# Fitting an antibody Fv to a PemK/MazF family toxin

This site on a type II toxin-antitoxin system PemK/MazF family toxin from Cetobacterium sp. mixes lysines and arginines with exposed aromatic and aliphatic side chains. A binder must cover the oily surfaces without leaving the nearby charges stripped of water and unpaired.

Target sequence: MPMLKGEVWLAEFPFEEDPNQSKIRPVVILDNGNLEHLKVLSVKITSKFARDEYDVPLLYWQQAKLRFPSIARTSKFMYLPKSVFKYRLGDLHDDDMKLLETKFMEFIMNSNK

Starting Fv: VH: QVQLVQSGAEVKKPGSSVKVSCKASGGSISNLRISWVRQAPGQGLEWMGWIDVYIGYPNYAQKFQGRVIITADESSNTAYMELNSLKSEDTAVYYCAKDLVYTYNGIPFPSGGALDIWGQGTMVTVSS VL: DIVLTQTPLSLPVSLGDQASISCRSSQSLVDEDDDNYVHWYLQKPGQSPKLLIYKTSNRASGVPDRFSGSGSGTDFTLKISRVEAEDLGVYFCSQETLTLKITFGAGTKLELK

In silico complex, binder last:
Amino acid sequence: MPMLKGEVWLAEFPFEEDPNQSKIRPVVILDNGNLEHLKVLSVKITSKFARDEYDVPLLYWQQAKLRFPSIARTSKFMYLPKSVFKYRLGDLHDDDMKLLETKFMEFIMNSNK
Amino acid sequence: QVQLVQSGAEVKKPGSSVKVSCKASGGSISNLRISWVRQAPGQGLEWMGWIDVYIGYPNYAQKFQGRVIITADESSNTAYMELNSLKSEDTAVYYCAKDLVYTYNGIPFPSGGALDIWGQGTMVTVSS
Amino acid sequence: DIVLTQTPLSLPVSLGDQASISCRSSQSLVDEDDDNYVHWYLQKPGQSPKLLIYKTSNRASGVPDRFSGSGSGTDFTLKISRVEAEDLGVYFCSQETLTLKITFGAGTKLELK
Repeated sequence: MPMLKGEVWLAEFPFEEDPNQSKIRPVVILDNGNLEHLKVLSVKITSKFARDEYDVPLLYWQQAKLRFPSIARTSKFMYLPKSVFKYRLGDLHDDDMKLLETKFMEFIMNSNK
Repeated sequence: QVQLVQSGAEVKKPGSSVKVSCKASGGSISNLRISWVRQAPGQGLEWMGWIDVYIGYPNYAQKFQGRVIITADESSNTAYMELNSLKSEDTAVYYCAKDLVYTYNGIPFPSGGALDIWGQGTMVTVSS
Repeated sequence: DIVLTQTPLSLPVSLGDQASISCRSSQSLVDEDDDNYVHWYLQKPGQSPKLLIYKTSNRASGVPDRFSGSGSGTDFTLKISRVEAEDLGVYFCSQETLTLKITFGAGTKLELK
């Protein structure tokens, strides 16, 4: 099944401090795999408070079938193999997705300085 | 406040199956995550799995993978745990319990697996 | 699986004593985005377990302030400042980290000398 941009899934997302460990958590797909179609670019979703300007509150989190008010942490992204995607929850609202993409691009551009 | 009431005690033979029910009252199970925890006589607590009823996603302890099925029926406001291929060591009290959702400034947060409301327990005896 | 080791397994006390129960995890419970968490329960004879402390140090509703929890990393402690007869029973710690699987300690029996 194709995994499309804007879809929200439960997936194994590796820890930054120990990549051999991971946690099953919500992620949102940004790009469904021009990288050889085996991996998808995904952004971490968390129910924690925003920490910085790259954390995007998901205004329509309930429509995306998230159980708790949530943020997308656009500074935490990874190309994940399709095999770690466990369960499809739903889709981000277009307005949330637009802001997310804007903040992701801002993060990338600032990080490449 | 949600309360959880479980089905009655059962006596089973080895090799059979048991299905324990957990009915919620005082609130809907639709937004709950429900765990099943068992306790053999004189022993500690052993987590078997949970179901996130909101998304319909079950998660099982490795020890029970392949033998346990955890489900929910939102129309009856009831969660179920079915344990197959029963052995004498499956003799235990089986509890259902829900996750605590706490609020801070009116915003709900997950507790990270704290179980705040427990059913009364269901004794399942497996004897030859 | 993360193993929680409780000590002592049996804790004889006189009423009015202070009591301290340890819970040690086999690995750090740190999630890079979240605090690490241990939860504490009391089970009295013939009863279901009752949540006392959630997220290491937060008292559940209706739990007296003589109960306190602390800890981080791998070491967590439950303290009772003045033991009362209603506090007797078996105490369990628990956690849910990494793979969304819950594990319990083996229990500590608080009993009269």

All structures and binding outcomes here are computed, not measured. Numbering is sequential within each chain, and binder residues are labelled VH or VL.

Initially, VH CDR-H2 lies against target Lys65 to Arg67 and Tyr87, and CDR-H3 covers target Phe49, Phe68 and Pro69. The acidic CDR-L1 of VL faces target Lys23, Arg25, Lys44 and Arg73. Each candidate is made from, and compared with, the best design so far, called the working design.

## VH Ile55Leu, VH Ile107Val and VL Leu100Phe

Computed binding goes down. In the working design, VH Ile55 rests against target Lys65, Tyr87 and Leu89, VH Ile107 against target Phe49 and Pro69, and VL Leu100 against target Ile24. All stay hydrophobic, so shape may matter, but the candidate has no reliable pose to examine.

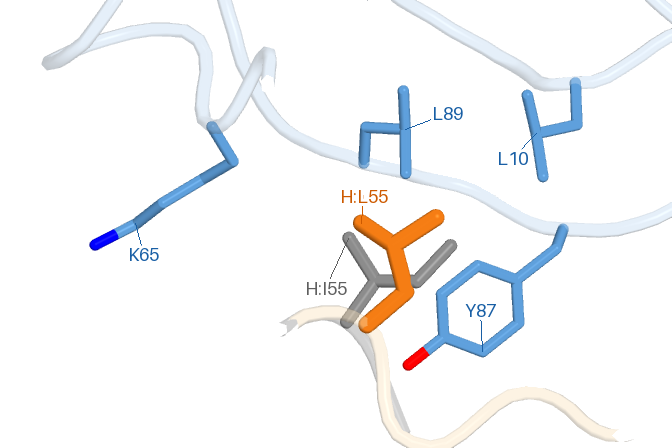
VH Ile55Leu near target Lys65, Tyr87 and Leu89, with the old side chain gray, the new one orange and target residues blue. Here and below, any dashes link polar atoms that lie close in one sampled model; the text counts only contacts that most of the models share.

## VH Pro108Thr and VH Phe109Leu

This pair sends computed binding sharply down. VH Pro108 normally meets target Pro69, and VH Phe109 meets target Phe49. Replacing both rings may loosen CDR-H3, though the new placement is uncertain.

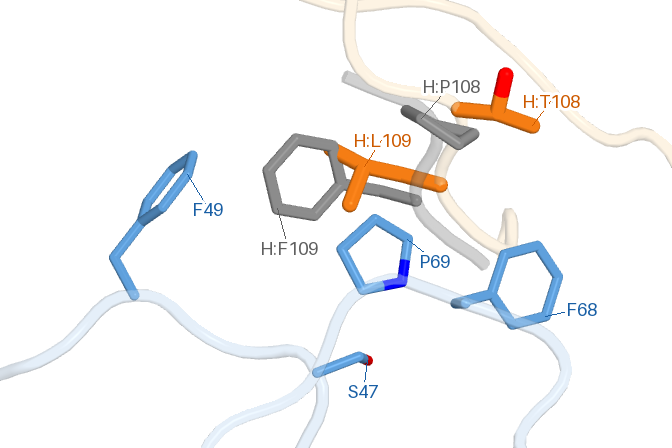
VH Pro108Thr and Phe109Leu with target Phe49, Phe68 and Pro69.

## VH Tyr104Asn

Computed binding goes down with this single substitution. The tyrosine lies against target Phe49, and a small amide offers less surface to that ring. This may matter in the present loop, but no dependable pose confirms it.

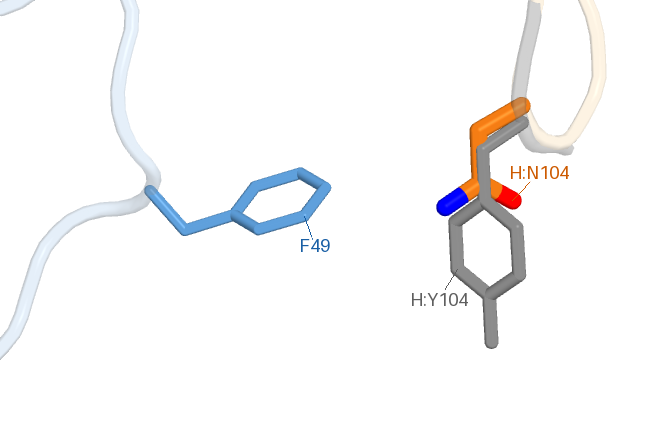
VH Tyr104Asn beside target Phe49.

## VH Tyr54Asp, VH Pro110Trp and VL Gln27Leu

Here computed binding goes far down, and the pose is unresolved. VH Tyr54 covers target Lys65, Leu66 and Arg67, VH Pro110 contacts target Phe68, and VL Gln27 only grazes target Gln21. Aspartate may complement the charge yet sacrifice packing, while tryptophan may crowd the loop.

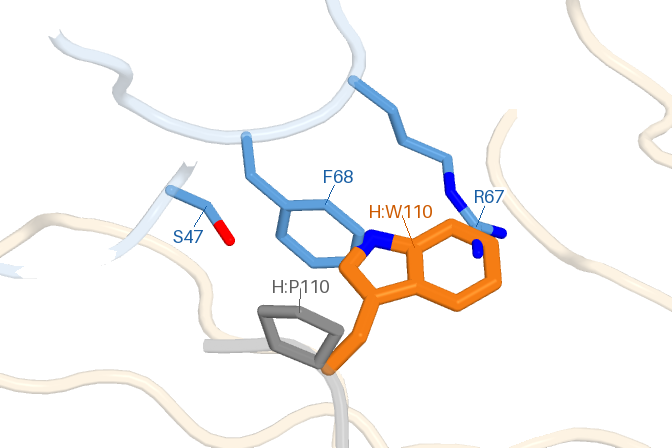
VH Pro110Trp, laid onto the earlier pose, with target Ser47, Arg67 and Phe68.

## VH Tyr57Leu and VH Pro110Ile

The result is a large step down in computed binding. The substitutions remove the VH Tyr57 ring from target Leu10 and Tyr87, and the proline from target Phe68. Hydrophobicity alone seems insufficient, although without a trustworthy pose neither change can be singled out.

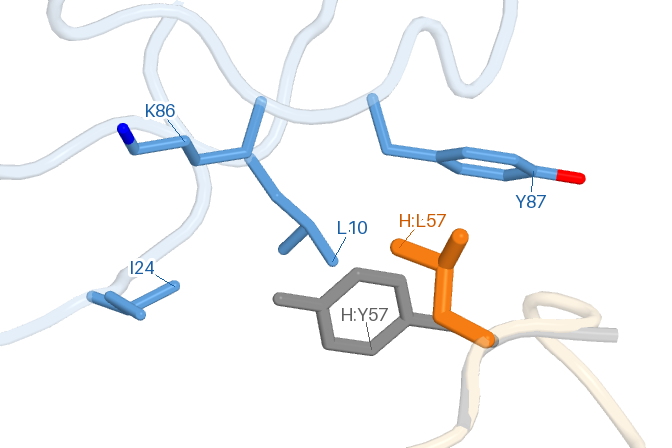
VH Tyr57Leu, laid onto the earlier pose, with target Leu10, Ile24 and Tyr87.

## VH Pro108Thr, VL Glu32Arg and VL Tyr37Phe

Computed binding goes steeply down. VL Glu32 pairs with target Lys44 and hydrogen-bonds to the target Glu16 backbone, while VL Tyr37 hydrogen-bonds to target Lys48. Charge reversal, hydroxyl removal and loss of the proline against target Pro69 could each contribute; the new geometry is undetermined.

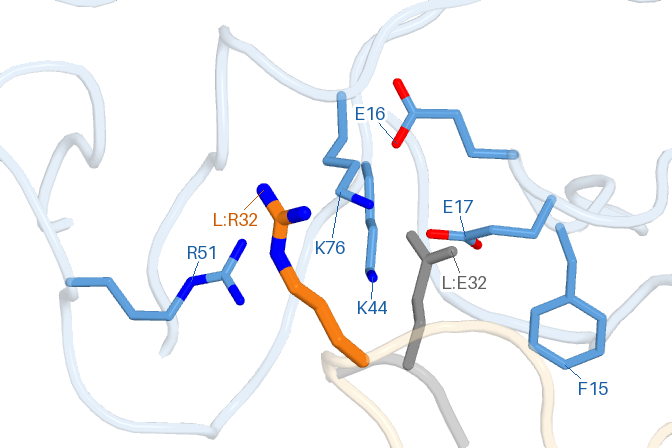
VL Glu32Arg with target Glu16, Lys44, Arg51 and Lys76.

## VH Pro108Phe

On its own, this substitution takes computed binding far down and leaves no credible pose. Phenylalanine could offer target Pro69 a nonpolar face, but it is bulkier and lacks proline's backbone restraint. Together with the threonine candidates, this suggests that proline helps shape CDR-H3.

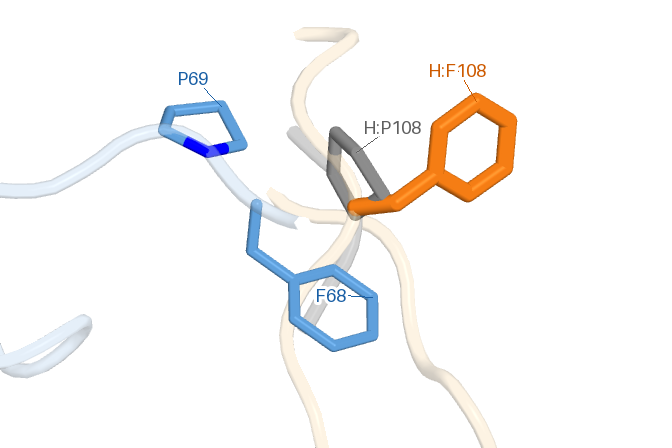
VH Pro108Phe beside target Phe68 and Pro69.

## VL Asp33Pro, VL Asp34Phe and VL Asp35Glu

Computed binding goes down for this trio. VL Asp33 forms salt bridges with target Lys44 and Arg73, VL Asp34 pairs with target Lys23, and VL Asp35 brushes target Lys48. Reduced negative charge is a plausible cause, though the candidate cannot be placed reliably.

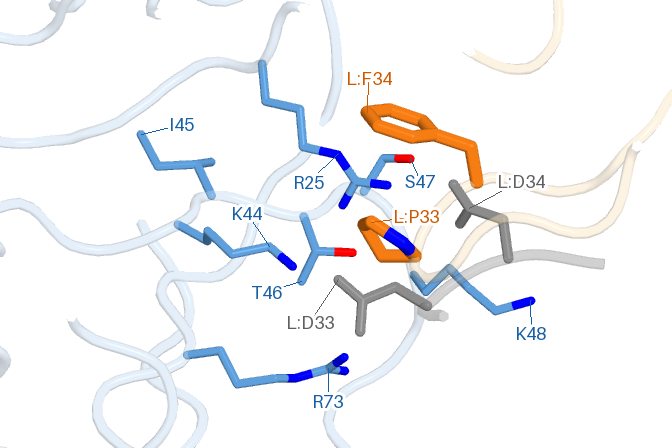
VL Asp33Pro and Asp34Phe with target Arg25, Lys44, Lys48 and Arg73.

## VL Asp33Leu

Again computed binding goes down, with an uncertain pose. Leucine resembles aspartate in outline but cannot pair with target Lys44 or Arg73, which points to the carboxylate as the useful feature.

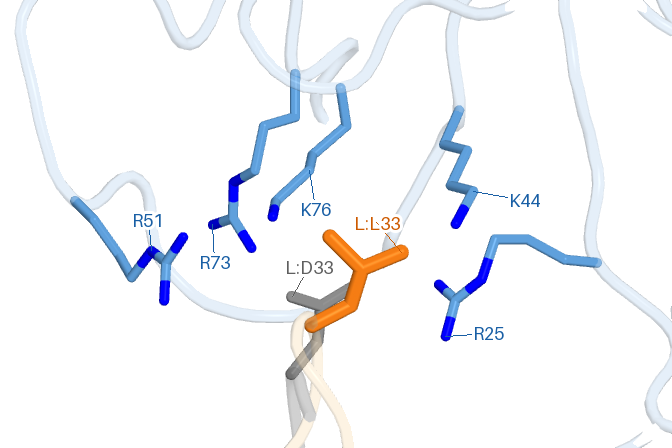
VL Asp33Leu with target Lys44, Arg51 and Arg73.

## VL Leu29Trp

Computed binding goes up, and this candidate becomes the working design. The leucine makes no consistent target contact, whereas the broad indole reaches target Phe15. Nearby, VL Glu32 gains a salt bridge to target Arg73, VL Asp33 meets target Thr46, and VL Leu98 meets target Ser22. The added aromatic contact may help seat the light-chain loops.

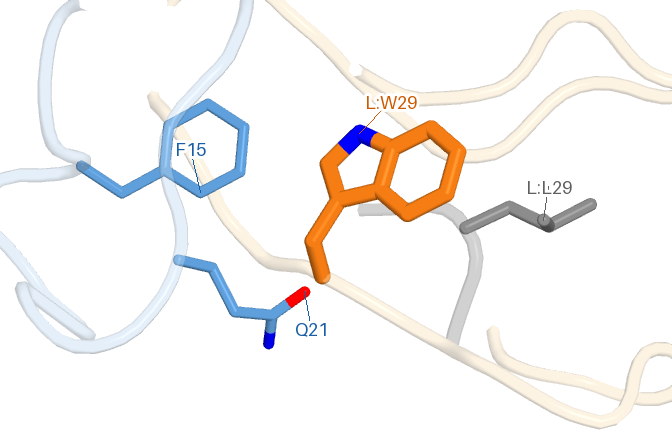
VL Leu29Trp near target Phe15 and Gln21, with the old binder laid onto the new pose.

## VH Tyr54Phe, VH Tyr104Asn and VH Phe109Met

Together these move computed binding up, and all are carried forward. VH Phe54 still covers target Lys65 to Arg67, giving up the tyrosine's hydrogen bond to the target Gln62 backbone. VH Asn104 maintains contact with target Phe49, while VH Met109 leaves that ring and skims target Ser47 and Phe68.

Elsewhere, VH Pro110 gains contact with target Ser47 and VL Asp35 pairs with target Lys48. VL Lys55 no longer sits close to that like charge, though VH Asn31 loses a backbone hydrogen bond to target Arg67. Because VH Tyr104Asn is unfavorable alone in the starting design, its effect either depends on context or is outweighed here.

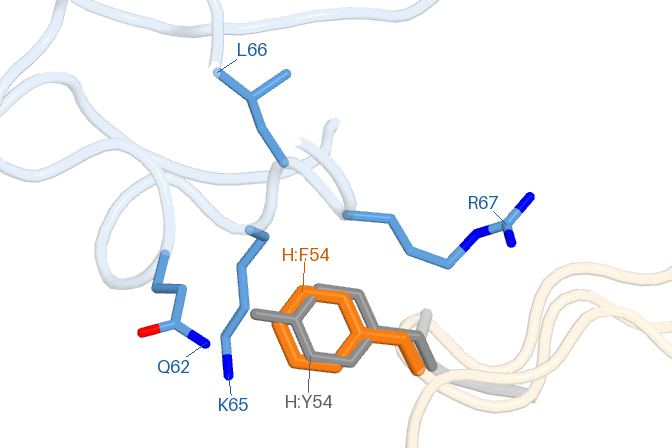
VH Tyr54Phe with target Gln62, Lys65, Leu66 and Arg67.

## VL Val38Ile and VL Thr99Leu

With this pair computed binding goes up, so both join the working design. VL position 38 has no lasting target contact in either form. VL Leu99 meets target Ile24, as threonine does, but offers a better nonpolar match. VL Asp33 gains packing on target Lys44, a backbone hydrogen bond to Lys48 and a salt bridge to Arg51, while VL Asp35 loses its pairing with target Lys48. The benefit may therefore be partly indirect.

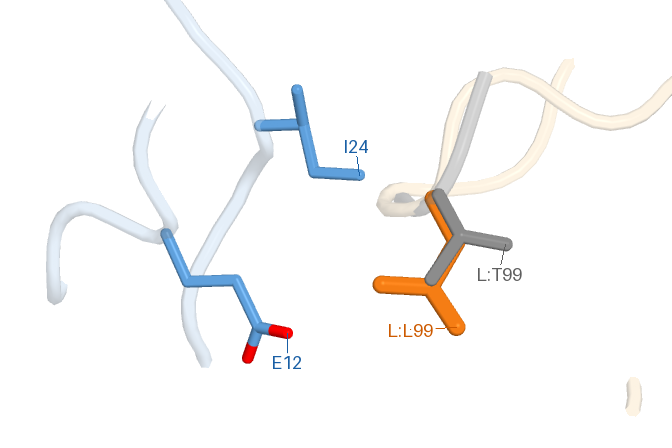
VL Thr99Leu beside target Glu12 and Ile24.

## VH Gly56Phe, VH Asn104Phe and VH Met109Ser

Computed binding goes down markedly. VH Phe56 only grazes target Tyr87, as glycine does; VH Phe104 keeps contact with target Phe49; and VH Ser109 merely brushes target Phe68. Contacts from VH Phe54 to target Leu66 and from VH Pro110 to target Ser47 disappear, suggesting that both loops sit less well.

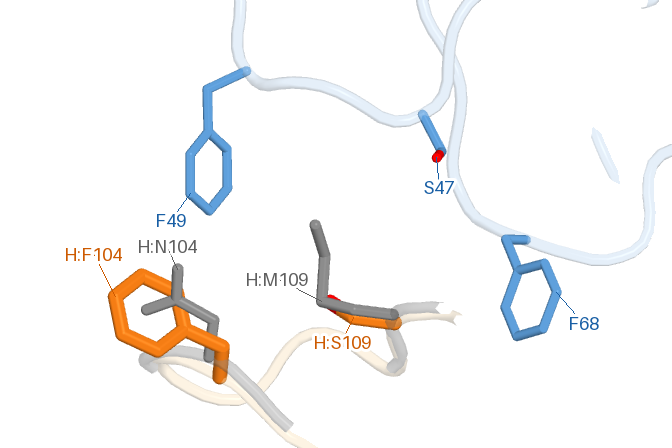
VH Asn104Phe and Met109Ser with target Ser47, Phe49 and Phe68.

## VH Met109Trp, VL Trp29Met and VL Leu99Val

These bring computed binding far down. VH Trp109 reaches target Phe49, but VH Asn104 and Ile107 lose it, so the indole may displace its neighbors. VH Gly56 gains a backbone hydrogen bond to target Tyr87, while VH Phe54 loses target Leu66. VL Met29 and Val99 still meet target Phe15 and Ile24, respectively, with smaller side chains.

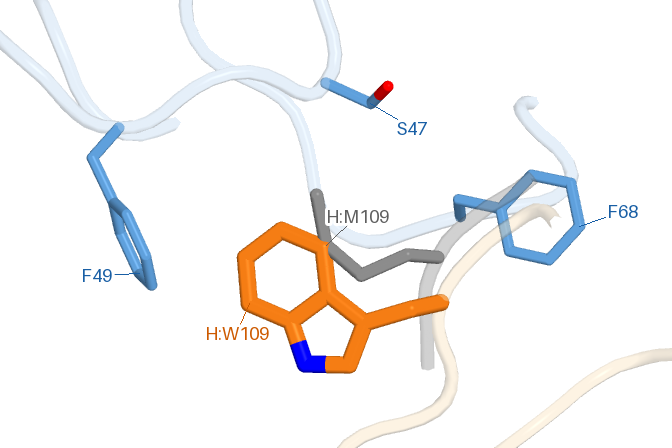
VH Met109Trp with target Ser47, Phe49 and Phe68.

## VH Val101Phe and VL Leu98Tyr

The larger side chains take computed binding down. VH Phe101 loses valine's contact with target Phe68. VL Tyr98 retains target Phe15, Lys23 and the backbone hydrogen bond to Ile24, but loses Gln21 and Ser22. VH Phe54 and Asn104 also lose packing, and new contacts from VL Val30 and Leu99 apparently do not compensate.

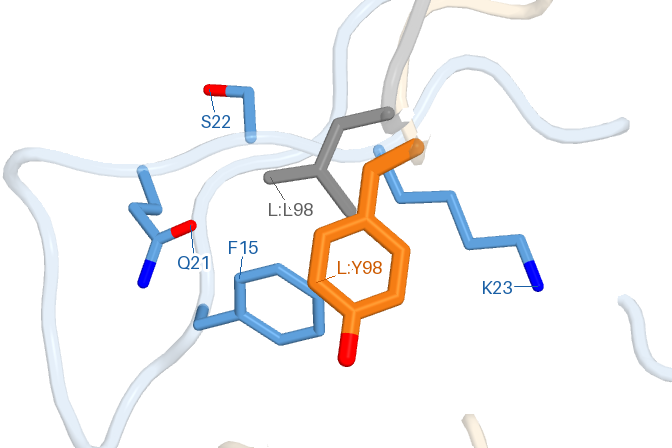
VL Leu98Tyr with target Phe15, Gln21, Ser22 and Lys23.

## VL Asp31Ser, VL Asp33Tyr and VL Leu99Arg

Computed binding goes down by a wide margin. VL Ser31 stays against target Phe15 but loses the salt bridge to Lys44. VL Tyr33 packs against target Arg51 but forfeits the salt bridges to Lys44, Arg51 and Arg73. VL Arg99 gains a salt bridge to target Glu12 and hydrogen bonds to Ser22, seemingly too little to replace the acidic network.

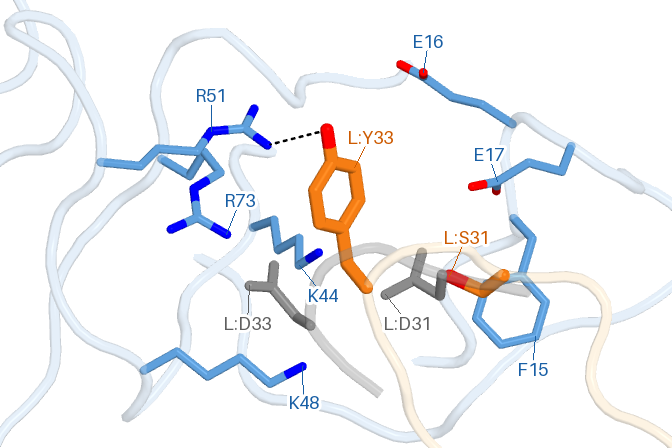
VL Asp33Tyr and Asp31Ser with target Phe15, Lys44, Arg51 and Arg73.

## VH Ile55Thr, VH Pro58Lys and VH Gly112Asn

Computed binding goes up, and all three are kept. VH Thr55 preserves the backbone hydrogen bond to target Tyr87 and contact with Leu89, but no longer packs against Tyr87. VH position 58 stays out of steady contact, VH Asn112 grazes target Lys23, and VH Met109 now meets target Phe49. These modest changes do not clearly explain the gain.

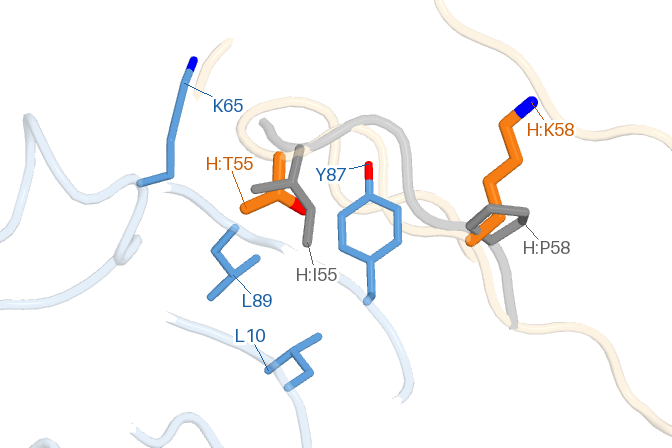
VH Ile55Thr and Pro58Lys with target Lys65, Tyr87 and Leu89.

## The resulting Fv

This last candidate is the best overall, with computed binding far above the start and a confidently predicted interface. It carries VH Tyr54Phe, Ile55Thr, Pro58Lys, Tyr104Asn, Phe109Met and Gly112Asn, with VL Leu29Trp, Val38Ile and Thr99Leu.

Final Fv: VH: QVQLVQSGAEVKKPGSSVKVSCKASGGSISNLRISWVRQAPGQGLEWMGWIDVFTGYKNYAQKFQGRVIITADESSNTAYMELNSLKSEDTAVYYCAKDLVYTNNGIPMPSNGALDIWGQGTMVTVSS VL: DIVLTQTPLSLPVSLGDQASISCRSSQSWVDEDDDNYIHWYLQKPGQSPKLLIYKTSNRASGVPDRFSGSGSGTDFTLKISRVEAEDLGVYFCSQETLLLKITFGAGTKLELK

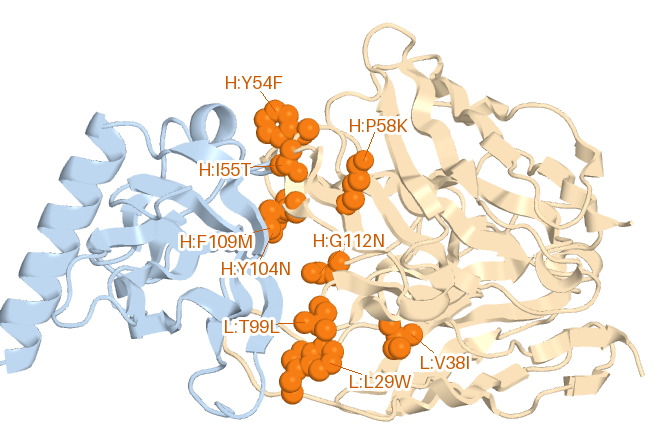
The final complex, with the target pale blue, the binder pale orange and side chains that differ from the start as orange spheres.

## What the target wants from a binder

The predictions favor carboxylates at VL 31 to 34, facing target Lys23, Arg25, Lys44, Arg51, Arg73 and Lys76, with the clearest evidence for VL Asp33. Beside them, they favor tryptophan at VL 29 against target Phe15, and leucines at VL 98 to 100 along target Gln21 to Ile24.

In VH, the favored design keeps aromatic rings at 54 and 57, against target Lys65 to Arg67 and target Leu10 and Tyr87, respectively, while VH Asp52 pairs with target Arg67. Target Phe49, Phe68 and Pro69 appear to suit compact VH Val101, Ile107, Pro108 and Pro110, alongside flexible Met109. Except for VH Pro108, these preferences rest on grouped substitutions or modelled contacts.

The predictions argue against neutralizing or reversing the CDR-L1 charges, replacing the CDR-H3 prolines, and forcing larger rings into positions that are already well packed.